Mutational analysis of a nanobody designed against a DUF4926 domain

Target, a DUF4926 domain-containing protein from Eubacteriales: MYYKQVMLYAVRTPCGEDVIEGEFVGVRTKSGNEYYGILYDVGSEELKVVVVTDSDKEVSIKYSDIESLSPESKDF

Starting nanobody: QVQLVETGGGLVQAGGSLRLSCATSGFKVKYYNMGWYRQAPGKERELVASITLRGITDYADSVKGRFTISRDNAKNTISLEMNSLKPDDTAVYYCNIISRRYDYGGNWGQGTQVTVSS

Folding the sequences together gives this model.
Amino acid sequence: MYYKQVMLYAVRTPCGEDVIEGEFVGVRTKSGNEYYGILYDVGSEELKVVVVTDSDKEVSIKYSDIESLSPESKDF
Amino acid sequence: QVQLVETGGGLVQAGGSLRLSCATSGFKVKYYNMGWYRQAPGKERELVASITLRGITDYADSVKGRFTISRDNAKNTISLEMNSLKPDDTAVYYCNIISRRYDYGGNWGQGTQVTVSS
Repeated sequence: MYYKQVMLYAVRTPCGEDVIEGEFVGVRTKSGNEYYGILYDVGSEELKVVVVTDSDKEVSIKYSDIESLSPESKDF
Repeated sequence: QVQLVETGGGLVQAGGSLRLSCATSGFKVKYYNMGWYRQAPGKERELVASITLRGITDYADSVKGRFTISRDNAKNTISLEMNSLKPDDTAVYYCNIISRRYDYGGNWGQGTQVTVSS
């Protein structure tokens, strides 16, 4: 057994929930778009979502355009 | 459908080397944090190596400096290079996604047995 400090990239929602890169998210934008996919490449001003219906499609979303972001469960 | 197929295990003398491979389907390893776990008889499965989707690696202290995890996005595989093997490394080795929101239930491969003799 081994415990270790790790550093992970995450986005913190306004409700205080952290969503870590590689987790599934739903994002609704202020412009009315909805994206469901994998949280990817969390940056200082934007993040990417890999759309589940097209696994190679990466969508960049600025934080200023996010209406809501929530984690999603995915059964494998 | 997610599938995980571990290969590369075997019987090796202490001090020897092995390279494990994990073929995955149903997801792209590029977009997930991935890990190698091991389970010895009578013990809980433990994470021994991880690689983030950004390529950052981490290792359990017991294997650090001896094991190297890598990812090949084009082949959709992850690998574990194991050097300077010790009898205490004897276990079944498994690969999987590392996530808080992943149901690990029955979503493991069969694993690959590594046996290190003195």

The target site combined acidic residues (E17, E21, E23, D41, D56) with a hydrophobic patch (F24, I38, Y40, V50) and both chain ends. Residues are numbered sequentially along each chain. All structures and binding changes were computed, and none was measured in the laboratory. Every mutation was made in the binder, and each mutant was compared with its parent, the best design up to that point.

(1) N33W and R54W replaced CDR1 N33, hydrogen-bonded to the target's E21 backbone, and CDR2 R54, which formed salt bridges with target E21 and D41. The predicted effect was much weaker binding. The mutant could not be placed reliably, perhaps because bulky, uncharged rings suited this acidic area poorly.

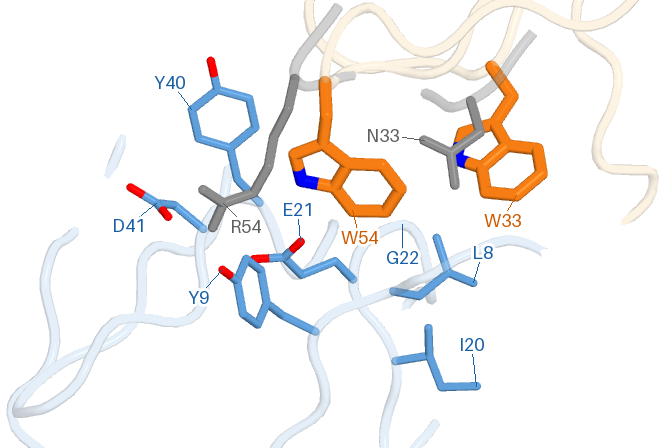
R54W and N33W near target Y9, E21 and D41, with old side chains gray, new ones orange and target residues blue. The close-ups each come from a single predicted structure, whose polar contacts are dashed; the text goes by what most predictions agree on, which may be fewer bonds.

(2) D58Y and I97T altered the CDR2 aspartate paired with target K4 and the CDR3 isoleucine resting on target F76. These swaps were predicted to leave a weaker binder. Its position was uncertain, and losing either the charge pair or the hydrophobic contact could have been responsible.

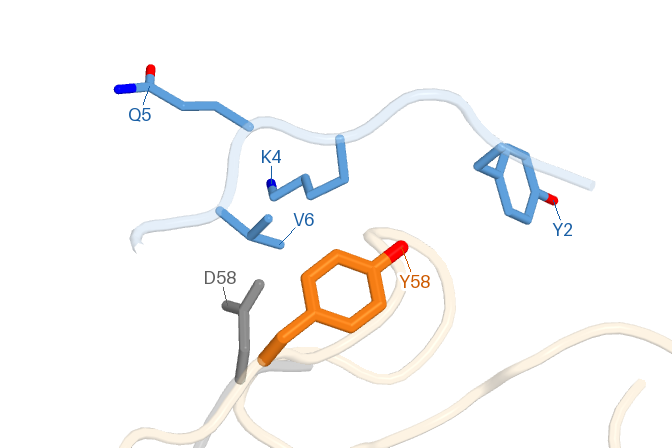
D58Y beside target Y2 and K4.

(3) Y32E and N33H changed CDR1, where Y32 lay against target F24, I38 and F76 and N33 bonded to the target's E21 backbone. The computed verdict was destabilizing for binding. No dependable complex emerged; a carboxylate facing hydrophobic residues was one plausible cause.

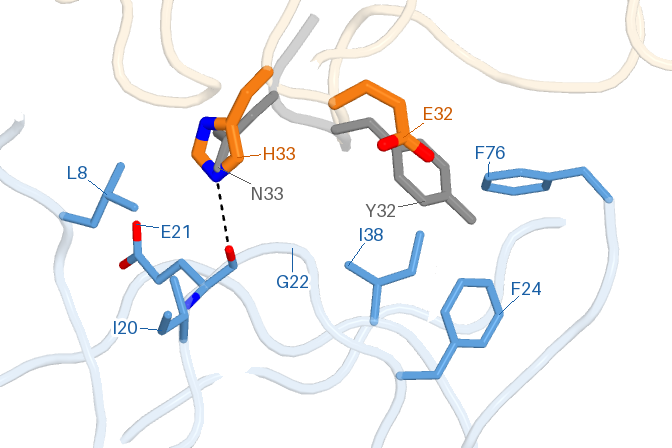
Y32E and N33H near target E21, F24 and I38.

(4) R54N and R101D removed arginines that paired with target E21 and D41 (from CDR2) and with E17 and E23 (from CDR3). All told, the mutant was expected to bind more weakly. Its orientation was unresolved, but it had probably traded attraction to the acidic surface for repulsion.

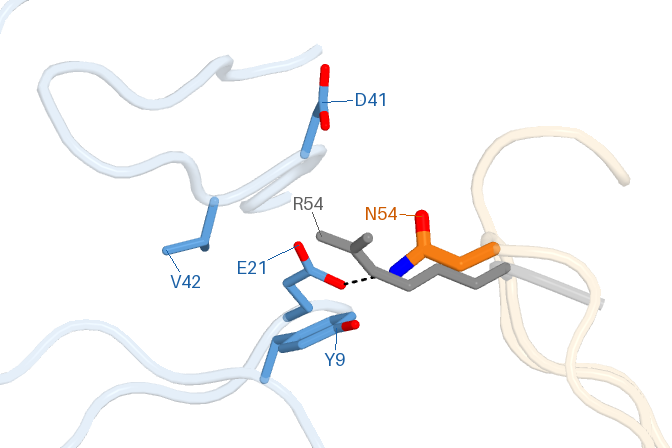
R54N near target E21 and D41.

(5) Y32L exchanged the CDR1 tyrosine touching target F24, I38 and F76 for leucine. Carrying it, the binder was predicted to bind better, and it became the parent. L32 made no lasting contact in this model, but binder F27 now reached target I38, suggesting that the smaller residue let the loop settle differently.

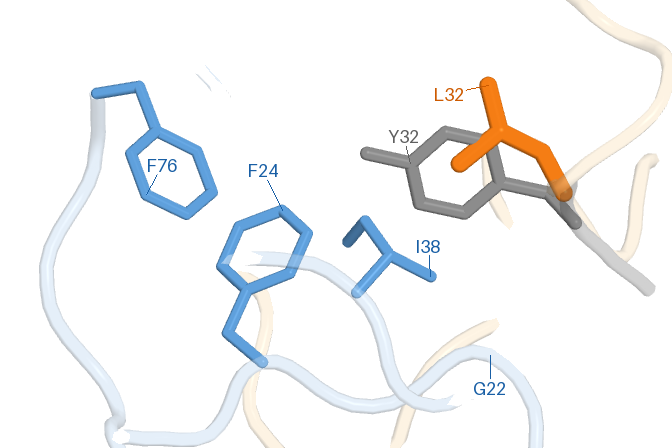
Y32L near target F24, I38 and F76.

(6) F27L replaced the CDR1 ring that now lay on target I38 and V52. Following this change, the modelled complex showed impaired binding. L27 touched target F24 instead, and new contacts elsewhere evidently did not compensate. Leucine may have been too small to cover the patch.

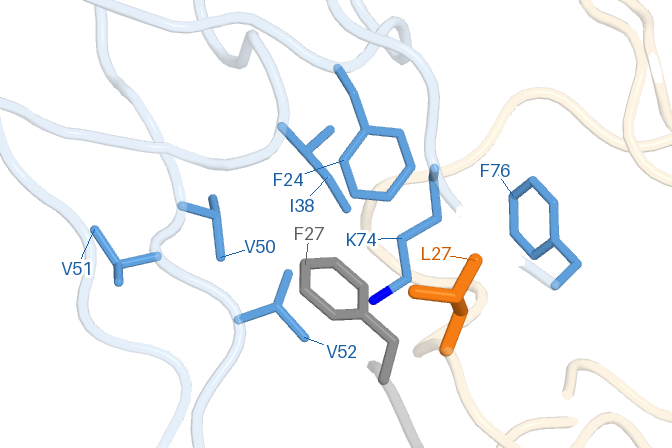
F27L among target F24, I38 and V52.

(7) L53E and Y102N changed a CDR2 leucine lying against target E21 and Y40 and a CDR3 tyrosine without a persistent contact. The expected effect was weaker binding. No trustworthy arrangement was found, although repulsion between binder E53 and target E21 would fit the result.

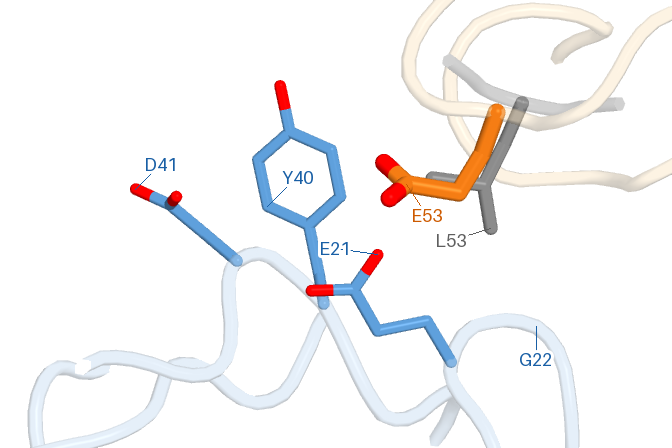
L53E near target E21, Y40 and D41.

(8) R54E and D58L altered the CDR2 partners of target E21 and D41 and of target K4, respectively. The substitutions were expected to leave a far weaker binder. The complex was ill-defined, presumably because both positions lost their salt bridges and E54 brought acid against acid.

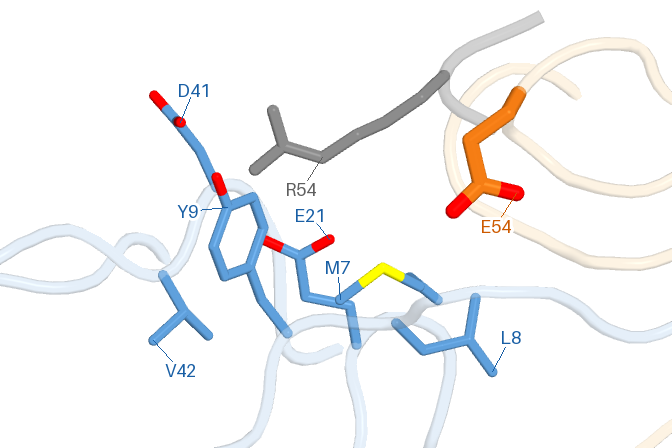
R54E near target Y9, E21 and D41.

(9) R101Y replaced the CDR3 arginine that paired with target E17 and E23 and touched P71. The mutation was computed to stabilize binding and was retained. Y101 hydrogen-bonded to target E17, lay across E23 and P71, and bonded through its backbone to S73. Binder S99 and the R100 backbone also bonded to target E23, while binder K30 and R100 lost salt bridges. Shape and hydrogen bonding apparently mattered more here than charge.

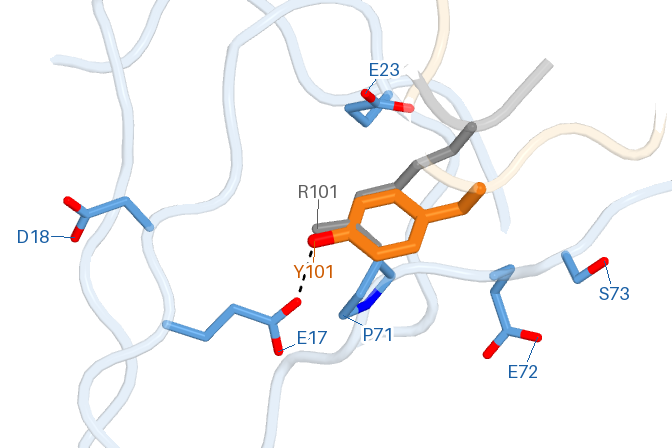
R101Y among target E17, E23, P71 and S73.

(10) F27W and Y31F altered CDR1, where F27 by now only grazed target F76, and Y31 covered target I38, Y40 and V50 while bonding to E58. Overall, the mutant was predicted to bind more strongly, and both mutations were kept. W27 lay against target F24 and D75 and hydrogen-bonded to D75; F31 preserved the hydrophobic contacts without the E58 bond. The indole's reach may have helped, although neither mutation was tested alone.

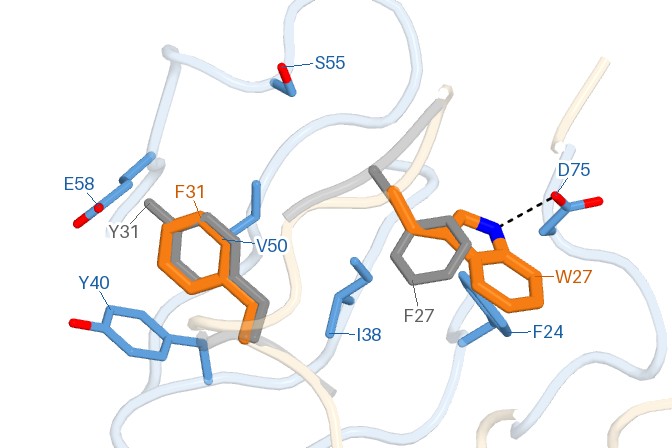
Y31F and F27W near target F24, I38, Y40 and D75.

(11) S99K and Y101K replaced the CDR3 serine bonded to target E23 and the tyrosine contacting target E17, E23 and P71. With these lysines, the binder was expected to bind far worse than the parent. It shifted on the target: K99 bonded to the target's F76 backbone, K101 found no stable partner, and binder W27 left target D75. Positive charge seemed a poor substitute for a close fit.

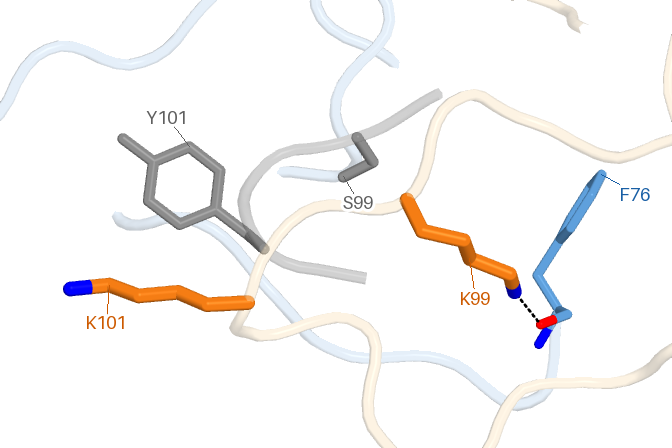
Y101K and S99K with target F76, the old binder overlaid on the new pose.

(12) F31Y and Y101R restored the starting residues where F31 covered target I38, Y40 and V50, and Y101 met target E17, E23 and P71. The resulting complex was predicted to show greatly impaired binding. Y31 regained its bond to target E58 and R101 its salt bridges, but Y31 left target I38 and binder W27 left target D75. The recovered polar contacts may have cost the fit elsewhere.

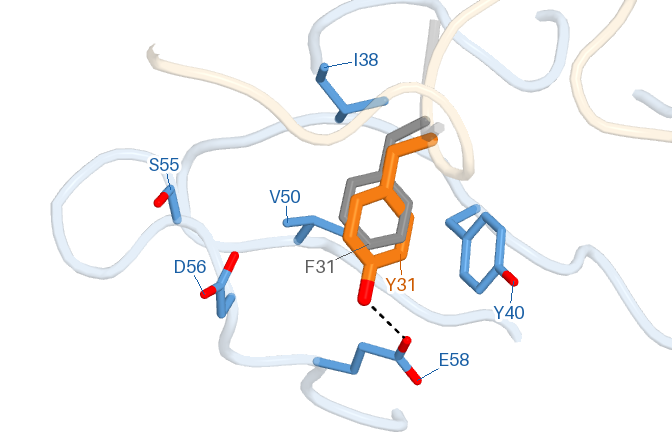
F31Y near target I38, Y40, V50 and E58.

(13) N33S shortened the CDR1 side chain bonded to the target's E21 backbone. The computed effect was much weaker binding. S33 made no sustained contact, probably because it could not reach that backbone. As a lone mutation, it singled out N33 as important and offered a possible explanation for mutants 1 and 3.

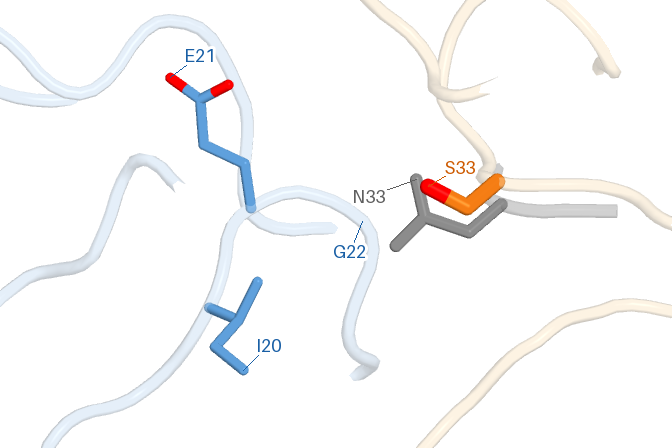
N33S beside target I20, E21 and G22.

(14) L32V and D58P changed the CDR1 leucine, by now seated on target F24 and I38, and the CDR2 aspartate paired with target K4. The exchange was predicted to give a far weaker binder. V32 only brushed target G22 and I38, and P58 had no consistent partner. Valine was probably too short, while proline removed the charge and may have strained the backbone.

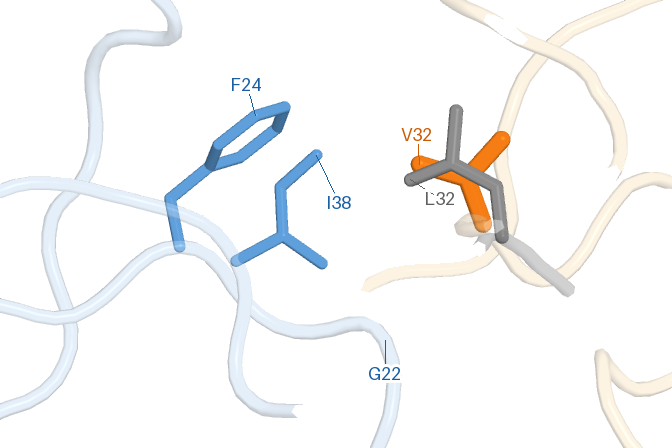
L32V near target G22, F24 and I38.

(15) F31I replaced the CDR1 ring covering target I38, Y40 and V50. The computed verdict was destabilizing for binding. I31 touched the same residues, so the contacts did not explain the loss; a flat ring may simply have fitted better.

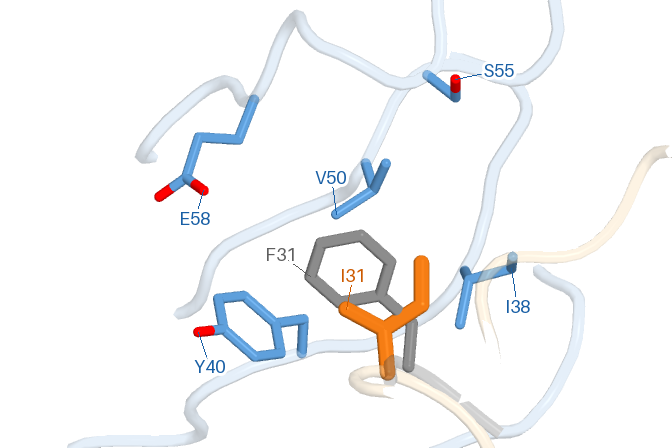
F31I against target I38, Y40 and V50.

(16) K28T and L53N replaced a CDR1 lysine that touched target S55 and paired with D56, and the CDR2 leucine against target E21 and Y40. Taken together, they were predicted to strengthen binding, and the mutant became the parent. T28 hydrogen-bonded to target D56, N53 did so to target E21, and binder F31 also reached D56. Compact, neutral donors appeared to suit these carboxylates, though their separate contributions were unknown.

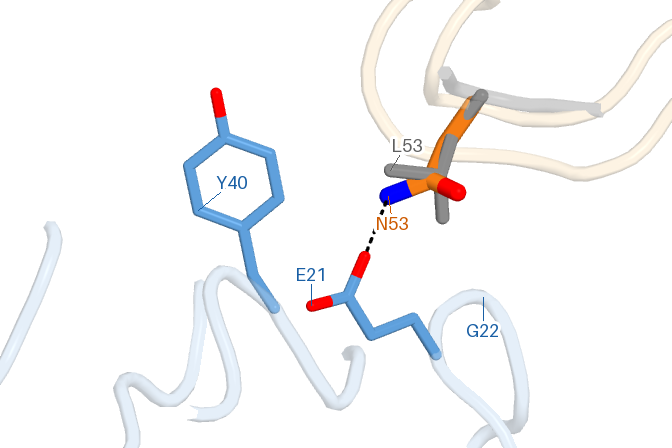
L53N near target E21, G22 and Y40.

(17) N33K and Y101W changed the CDR1 asparagine bonded to the target's E21 backbone and the CDR3 tyrosine contacting target E17, E23 and P71. Carrying both, the binder was expected to bind far worse than the parent. No credible binding mode was obtained. Losing N33 might have sufficed, leaving the effect of tryptophan uncertain.

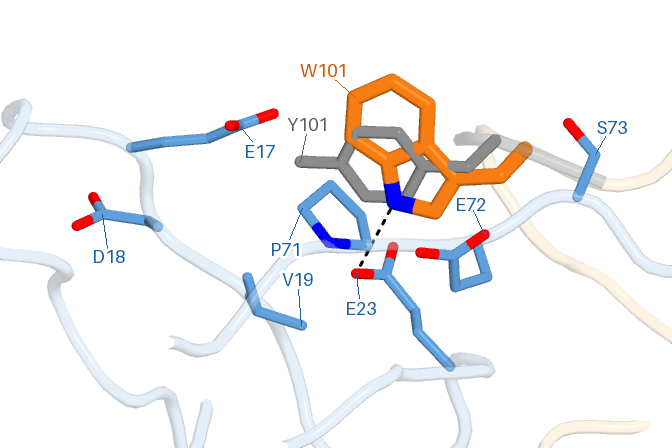
Y101W near target E17, E23 and P71.

The best design overall was mutant 16, carrying F27W, K28T, Y31F, Y32L, L53N and R101Y. Its interface was modelled with confidence, and it was predicted to bind far better than the starting nanobody.

Final sequence: QVQLVETGGGLVQAGGSLRLSCATSGWTVKFLNMGWYRQAPGKERELVASITNRGITDYADSVKGRFTISRDNAKNTISLEMNSLKPDDTAVYYCNIISRYYDYGGNWGQGTQVTVSS

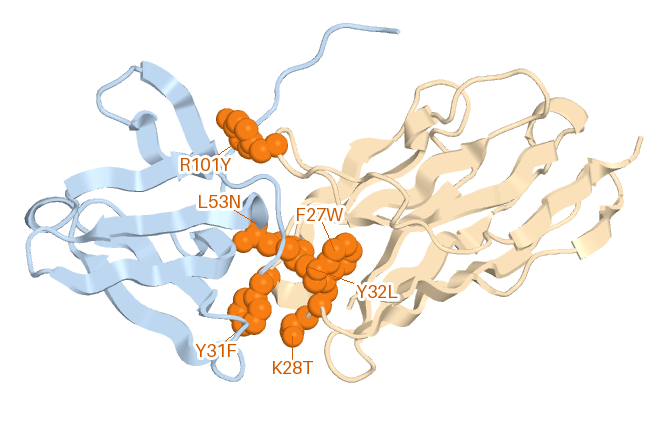
The final complex, with the target pale blue, the binder pale orange and side chains differing from the start as orange spheres.

Against the target's hydrophobic patch, the predictions favored phenylalanine at binder position 31, leucine at 32 and a large aromatic at 27, where tryptophan also bonded to target D75. Around the target's acidic residues they favored neutral hydrogen-bond donors: N33 above all, reaching the E21 backbone, and Y101 at E17, with T28, N53 and S99 as probable contributors. They also favored keeping the binder's R54, paired with target E21 and D41, and D58, paired with target K4, although these were only changed alongside other residues. The changes to avoid, on these predictions, were replacing N33, removing the ring at 27 or 31 and, less certainly, introducing acids at 32, 53, 54 or 101. Despite the target's acidity, tyrosine was preferred to a positive charge at 101.